The surface this binder covers is mixed: greasy side chains lie among positively charged ones, on two helices, a strand and the loops beside them. It belongs to the target, UPF0235 protein CO073_04015 from the Parcubacteria group. The binder is a 78-residue minibinder with three helices. All structures here are computed models, and whether an edit helps, hurts or leaves binding alone is likewise a computer's judgement, not a measurement.

Target sequence: MPKKIIEIKVIPRSKENKVIEEGDNKLKVKLTAPPVDNKANFALVDILAEHYQVRRGQIAIISGVKDRNKKVQIEL
Starting binder sequence: SEAAQRLEAFEVRATNMLFREGGPILDKIAKIPSKKLRRALRQAVKDAYLRVALVLGRQMGVSDRAVRDHVEWSFAGQ

The two are predicted to dock like this:
């Protein structure tokens, strides 16, 4: 199965959860959650699963667990 | 530093394990009407996660204290 690595900039404390595509393999993701807690990471994985139409288990945060700048691996 | 790199690697692996193995359980717990039962079951998941995370941390050269801090962070605010 092909794997894709996506660079993500998380914008926390937004009024809505929203994915904004910013080029090849780059997303800006607005989350209502606080900036760097694990609640934000769960929300991120859920919104990405819907955006790419994959299951949660196909998504892994591979860097930046506690950072707004993250790299995520997705099995498509 | 090497220690910082080992800690980050541990955090990545432990966090992804929580998403894959614990996420579905935590989702079901969140739907239980009783606040008392939700809190007790969530604590049980946290305790189980800690036991597994300590084993993983020792294998990866991460101190027990750093593992405990990570687990507290993982369940904070929930």
């Amino acid at each position: 199965m092909p794997k894709k690595i996506i660079e993500i900039k998380v914008i926390p404390r937004s009024k809505e959860n929203k994915v904004i595509e910013e080029g090849d393999n780059k997303l800006k993701v607005k989350l209502t959650a606080p900036p760097v807690d694990n609640k934000a990471n769960f929300a991120l994985v859920d919104i990405l699963a819907e955006h790419y139409q994959v299951r949660r288990g196909q998504i892994a945060i591979i860097s930046g667990v506690k950072d707004r700048n993250k790299k995520v691996q997705i099995e498509l | 530093s090497e220690a910082a790199q080992r800690l980050e690697a541990f955090e990545v692996r432990a966090t992804n394990m929580l998403f894959r193995e614990g996420g579905p359980i935590l989702d079901k717990i969140a739907k239980i009407p009783s606040k008392k039962l939700r809190r007790a079951l969530r604590q049980a998941v946290k305790d189980a996660y800690l036991r597994v995370a300590l084993v993983l941390g020792r294998q990866m050269g991460v101190s027990d204290r750093a593992v405990r801090d990570h687990v507290e962070w993982s369940f904070a605010g929930q």

In the starting model, helix 1 of the binder does most of the work. Its E11 pairs with target K66, V12 rests on target I62, and T15 on target V65. N16 sits against target A60 and hydrogen-bonds through its side chain to the backbone of target I61. L18 covers target F42, while F19 reaches target N41, F42, V45 and I61. D27 forms a salt bridge with target R56. From helix 3, W73 spreads over target V36, D37, N38, V65 and K66. This design is the first reference; each variant below edits the binder, and an edit is kept only if the variant replaces the reference.

What happens when helix 1 takes three edits together, E8Y, E11L and N16S?

Prediction: the variant falls far behind the reference in silico, and the reference stays. E8 only grazes target S63 and G64, but E11 holds a salt bridge to target K66 and N16 a hydrogen bond to the target backbone. The model finds no dependable placement for the edited binder, so no new contacts can be read. Losing the charge at 11 may contribute, but the three edits can't be separated.

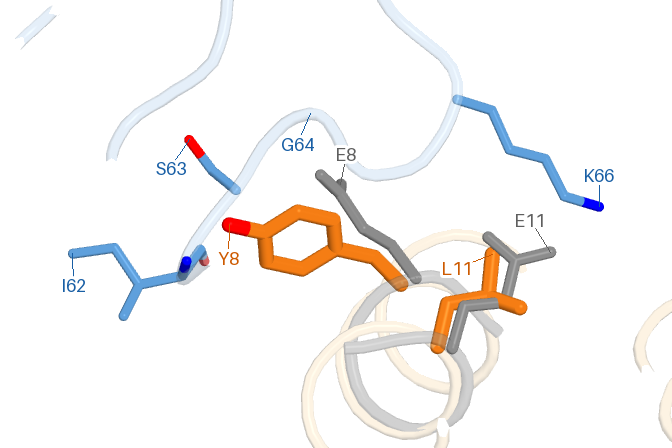
Close-up of E8Y and E11L laid onto the earlier design's pose, with old side chains gray, new ones orange and target I62, S63, G64 and K66 blue. Each close-up shows one of several predicted models, with close polar atoms joined by dashes; the description keeps to bonds found in a majority of the models.

What if only position 11 changes, with the edit E11S?

Prediction: this edit is expected to diminish binding, and the reference stays. E11 lies along target K66 and pairs with its charge; S11 merely brushes target V65. Serine is short and uncharged, which probably explains the loss, since it can't replace the salt bridge.

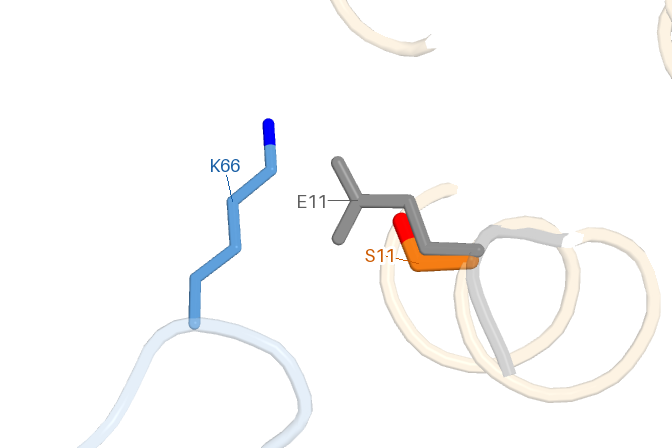
Close-up of E11S, with target K66 drawn.

On helix 3, what does S74D do?

Prediction: the variant underperforms the reference in silico and is not carried forward. S74 lightly touches target N38, whereas D74 gains a hydrogen bond from its own backbone to that residue. An added bond would suggest the opposite result, so the contacts don't explain this one.

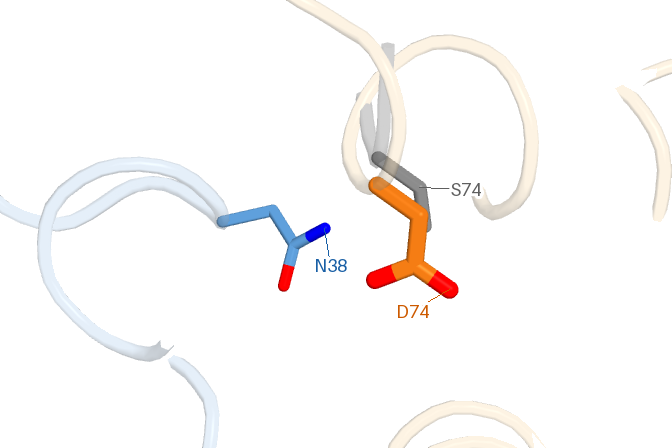
Close-up of S74D, with target N38 drawn.

What if the charge at position 11 is reversed, by E11K?

Prediction: the edit is strongly deleterious, and the reference stays. The salt bridge between E11 and target K66 has no counterpart here, because the model no longer places the binder with confidence. A likely reason is repulsion: K11 would bring a second positive charge towards target K66.

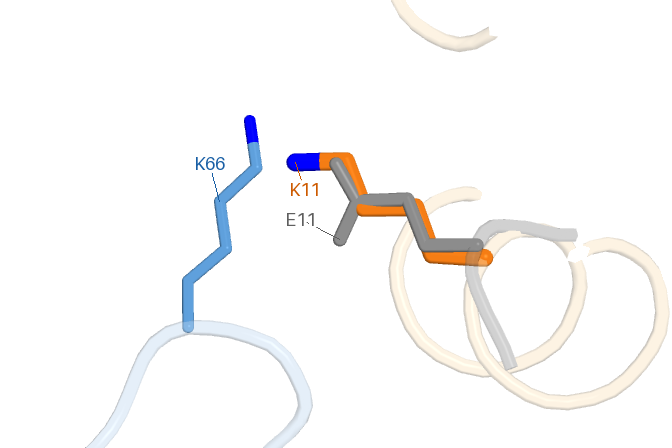
Close-up of E11K, with target K66 drawn.

Next along helix 1, how does V12I fare?

Prediction: the edit is neutral, so the reference is unchanged. V12 rests on target I62; I12 keeps that contact and adds target V65. Both side chains are branched and greasy, which probably makes them close to interchangeable here.

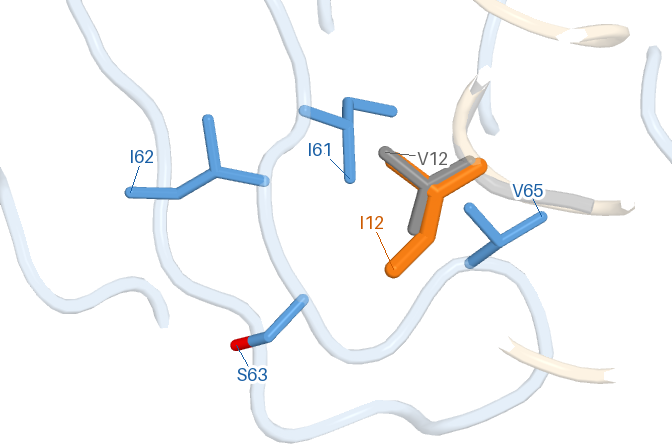
Close-up of V12I, with target I61, I62, S63 and V65 drawn.

Further down helix 1, what follows from G23R?

Prediction: the variant outperforms the reference in silico and becomes the new reference. G23 has no side chain to offer and only skims target F42 and R56. R23 covers target F42 and forms a salt bridge with target D46, although it also sits near the like charge of target R56. The pairing with D46 plausibly outweighs that repulsion.

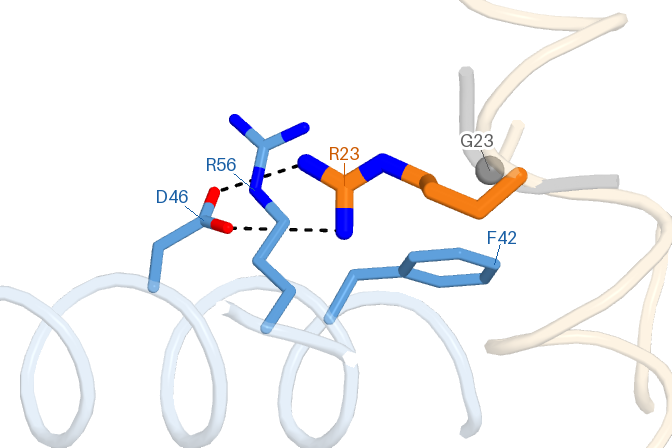
Close-up of G23R, with target F42, D46 and R56 drawn.

With R23 in place, what does H70F on helix 3 change?

Prediction: it comes out level with the reference, which stays. H70 scarcely meets target K66, while F70 lies firmly against it. The larger aromatic surface may account for the closer contact, yet no predicted gain comes with it.

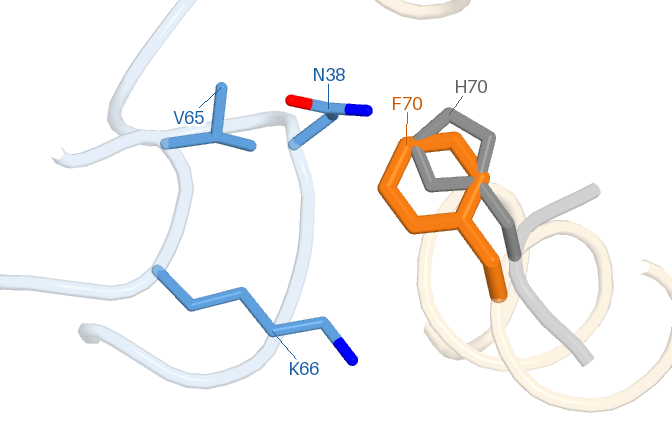
Close-up of H70F, with target N38, V65 and K66 drawn.

Back at position 12, what does the polar edit V12S do?

Prediction: the edit is expected to destabilize the complex, and the reference stays. In the current reference V12 rests on target I62 and V65. S12 gives up that packing, though its side chain hydrogen-bonds to the backbone of target I61 and I62. The likely reason is that a small polar group covers this greasy patch poorly, and the new bonds don't make up for it.

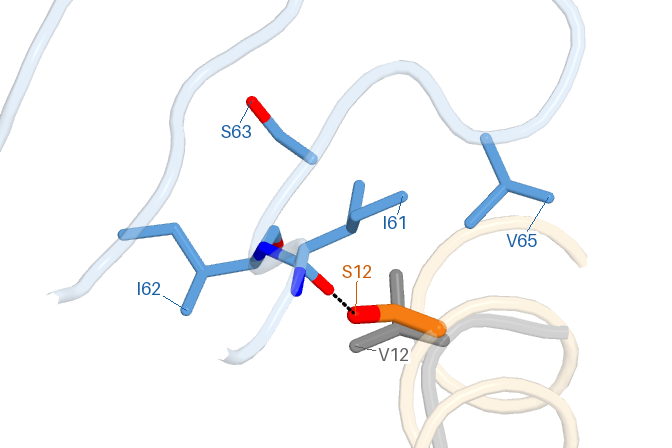
Close-up of V12S, with target I61, I62, S63 and V65 drawn.

What about three helix 1 edits at once, E8A, E11N and L18M?

Prediction: the variant comes out far behind, and the reference stays. At stake are a light touch by E8 on target S63 and G64, the salt bridge from E11 to target K66, and the cover L18 gives target F42. The model offers no trustworthy pose in their place. Asparagine carries no charge to pair with K66, which may matter, but the blame can't be divided among the edits.

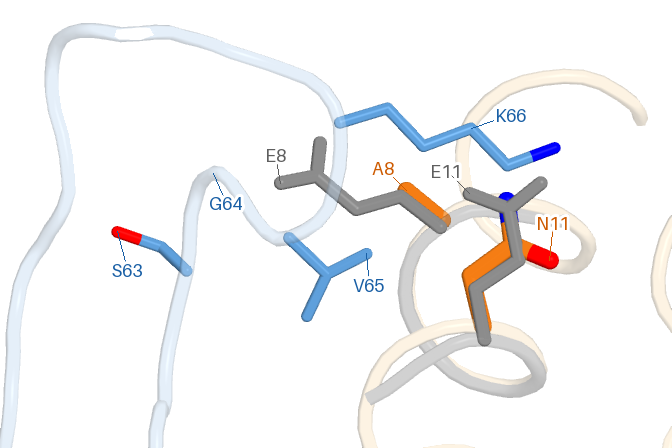
Close-up of E11N and E8A, with target S63, G64, V65 and K66 drawn.

What does D47E do on helix 2?

Prediction: the edit is neutral, and the reference stays. Neither D47 nor E47 makes a lasting contact with the target. Since the charge is also the same, little change is a reasonable expectation.

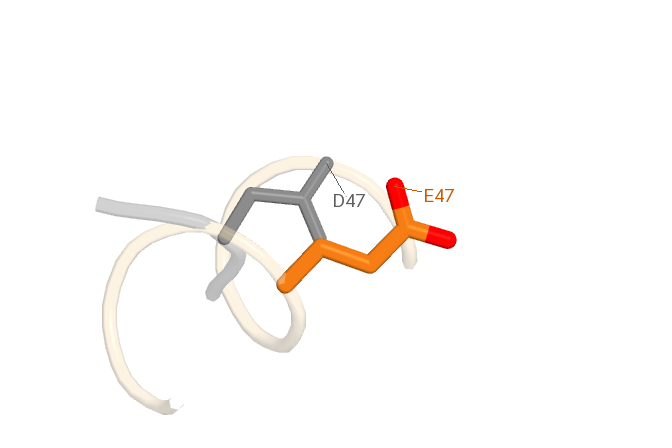
Close-up of D47E, with no target residue close enough to be drawn.

How does the combination E11Q, N16D and G77A perform, with two edits on helix 1 and one in the end loop?

Prediction: it underperforms the reference, which stays. Q11 still lies against target K66, but the salt bridge is gone. N16 held target A60 and the backbone of target I61; D16 just grazes A60. In return, the backbone of A77 bonds to target K39, and S74 bonds to target N38. The uncharged Q11 is one plausible cause, though the edits are not tested separately.

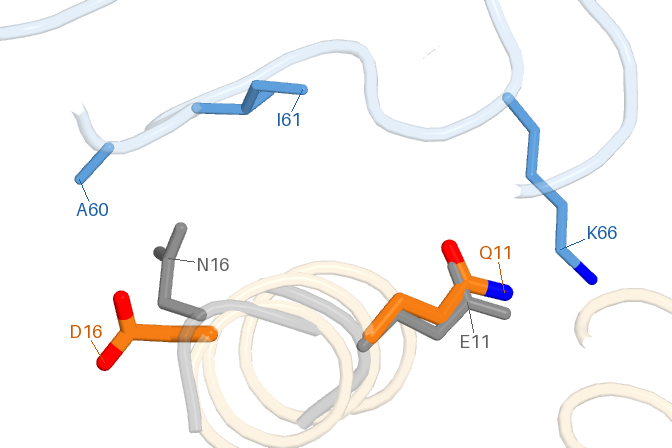
Close-up of E11Q and N16D, with target A60, I61 and K66 drawn.

At position 19 of helix 1, what does F19M do?

Prediction: the edit is beneficial, and the variant becomes the reference. F19 touches target N41, F42, V45 and I61; M19 keeps the last three and lets go of N41. Elsewhere, S74 gains a hydrogen bond to target N38. Methionine's slimmer, more flexible chain may suit this greasy pocket better than a rigid ring.

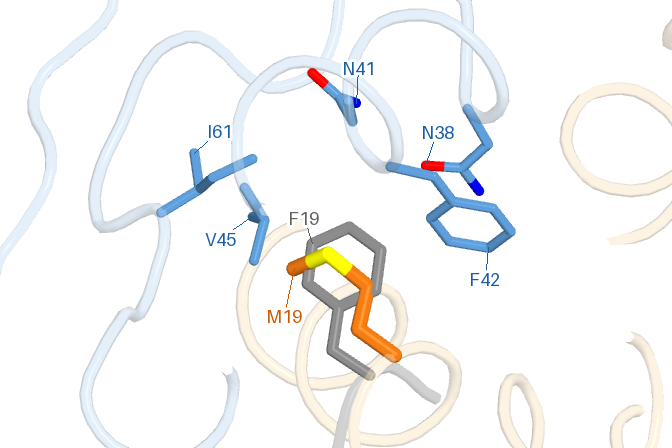
Close-up of F19M, with target N38, N41, F42, V45 and I61 drawn.

What if N16E, L18E and G77Y are made together?

Prediction: the complex is strongly destabilized, and the reference stays. N16 contacts target A60 and the backbone of target I61, L18 covers target F42, and G77 brushes target D37 and K39. None of these can be traced in the variant, whose placement is uncertain. A charge at 18, where a greasy side chain meets F42, is a likely problem, but its share can't be isolated.

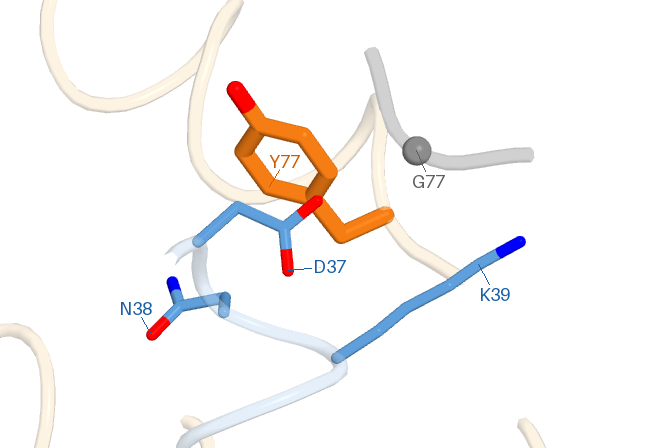
Close-up of G77Y laid onto the earlier design's pose, with target D37, N38 and K39 drawn.

In the end loop, what comes of A76K?

Prediction: binding is expected to stay about the same, and so does the reference. A76 has no steady partner, and K76 only grazes target D37. Around it, Q78 settles on target F42 while S74 loses its bond to target N38. These small shifts may simply offset each other.

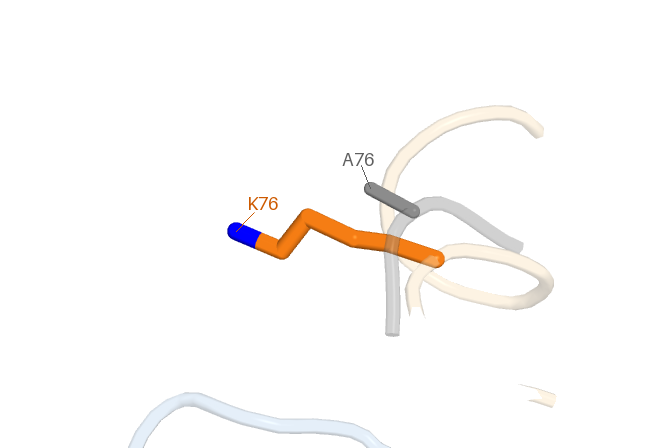
Close-up of A76K, with no target residue close enough to be drawn.

What do M19L, V55A and H70F do as a set, one edit on each helix?

Prediction: the set is expected to boost binding, and the variant becomes the reference. L19 keeps target F42 and V45 but drops I61. Position 55 has no steady target contact before or after. F70 lies on target V65 and K66, where H70 barely reached K66, while E8 loses a hydrogen bond to the backbone of target G64. Greater greasy cover from F70 may help, but H70F alone was neutral in an earlier reference, so the credit stays shared.

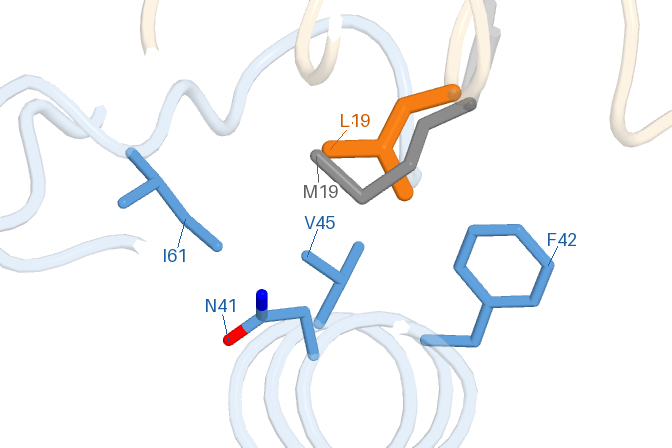
Close-up of M19L, with target N41, F42, V45 and I61 drawn.

Near the start of helix 1, what does E8R do?

Prediction: the edit is neutral despite its reversed charge, and the reference stays. E8 only skims target S63 and G64, and R8 has no steady contact at all. E11 meanwhile gains contact with target V65. With so little resting on position 8, a small effect makes sense.

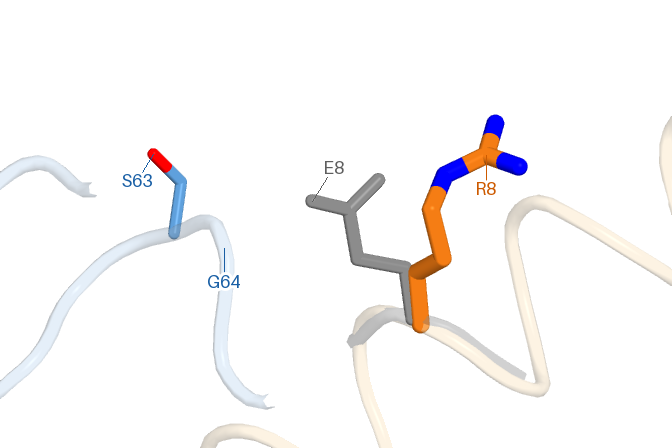
Close-up of E8R, with target S63 and G64 drawn.

What about E8D, L19A and Q78F together?

Prediction: the variant comes out behind, and the reference stays. D8 loses the light touch on target S63 and G64. L19 covers target F42 and V45, but A19 hardly meets F42. F78 keeps target K39 and adds F42, and E11 gains V65. Alanine is probably too small to fill the space at 19, though the three edits remain entangled.

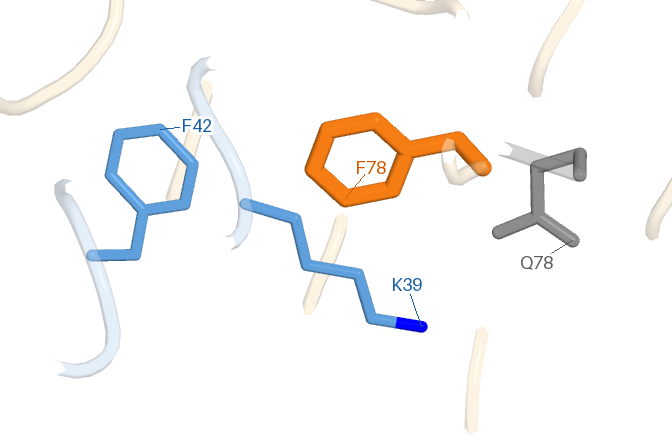
Close-up of Q78F, with target K39 and F42 drawn.

How does position 12 respond to a charge, in V12D?

Prediction: the edit is strongly deleterious, and the reference stays. V12 rests on target I62; D12 instead sits on target V65, with a side-chain hydrogen bond to its backbone. F70 also loses its contact with V65. Placing a negative charge in a greasy patch is the likely cost, which one hydrogen bond doesn't repay.

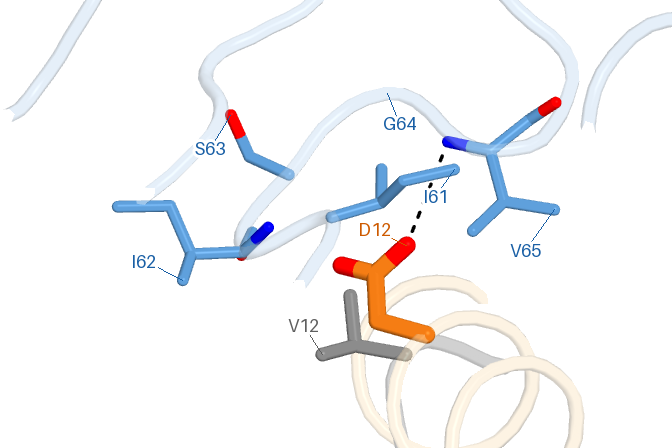
Close-up of V12D, with target I61, I62, S63, G64 and V65 drawn.

The best design overall therefore carries F19L, G23R, V55A and H70F relative to the start, and it is predicted to outperform that start by a wide margin.

Final binder sequence: SEAAQRLEAFEVRATNMLLREGRPILDKIAKIPSKKLRRALRQAVKDAYLRVALALGRQMGVSDRAVRDFVEWSFAGQ

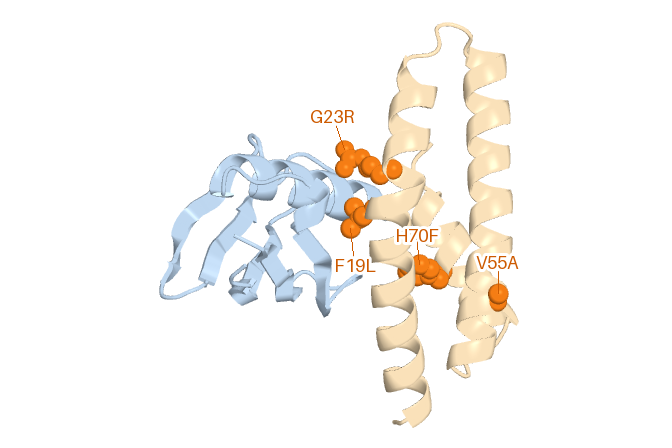
The whole final complex, with the target pale blue, the binder pale orange and the side chains that differ from the start shown as orange spheres.

What does this target want from a binder? The predictions favor a first helix that alternates greasy cover with well-placed charge. Position 11 wants a negative side chain for target K66: serine and lysine each fail alone, and leucine, asparagine and glutamine fail in company. Position 12 wants a branched greasy residue against target I62; valine and isoleucine are equivalent, serine is worse and aspartate much worse.

Position 19 favors a flexible, medium-sized greasy side chain over target F42 and V45. Methionine beats phenylalanine on its own, leucine arrives in a winning set, and alanine sits in a losing one. Position 23 rewards arginine, which reaches target D46 and F42. N16 and L18 look worth keeping, but their replacements were tried only in combinations.

On helix 3, W73 spans several target residues and was never varied. Phenylalanine at 70 is neutral alone and part of a successful set, while aspartate at 74 is unfavorable for reasons the contacts don't show. Positions 8, 47 and 76 each tolerate a single edit, so they offer room for change. Above all, the predictions advise against positive charge facing K66, and against polar or charged groups facing I62.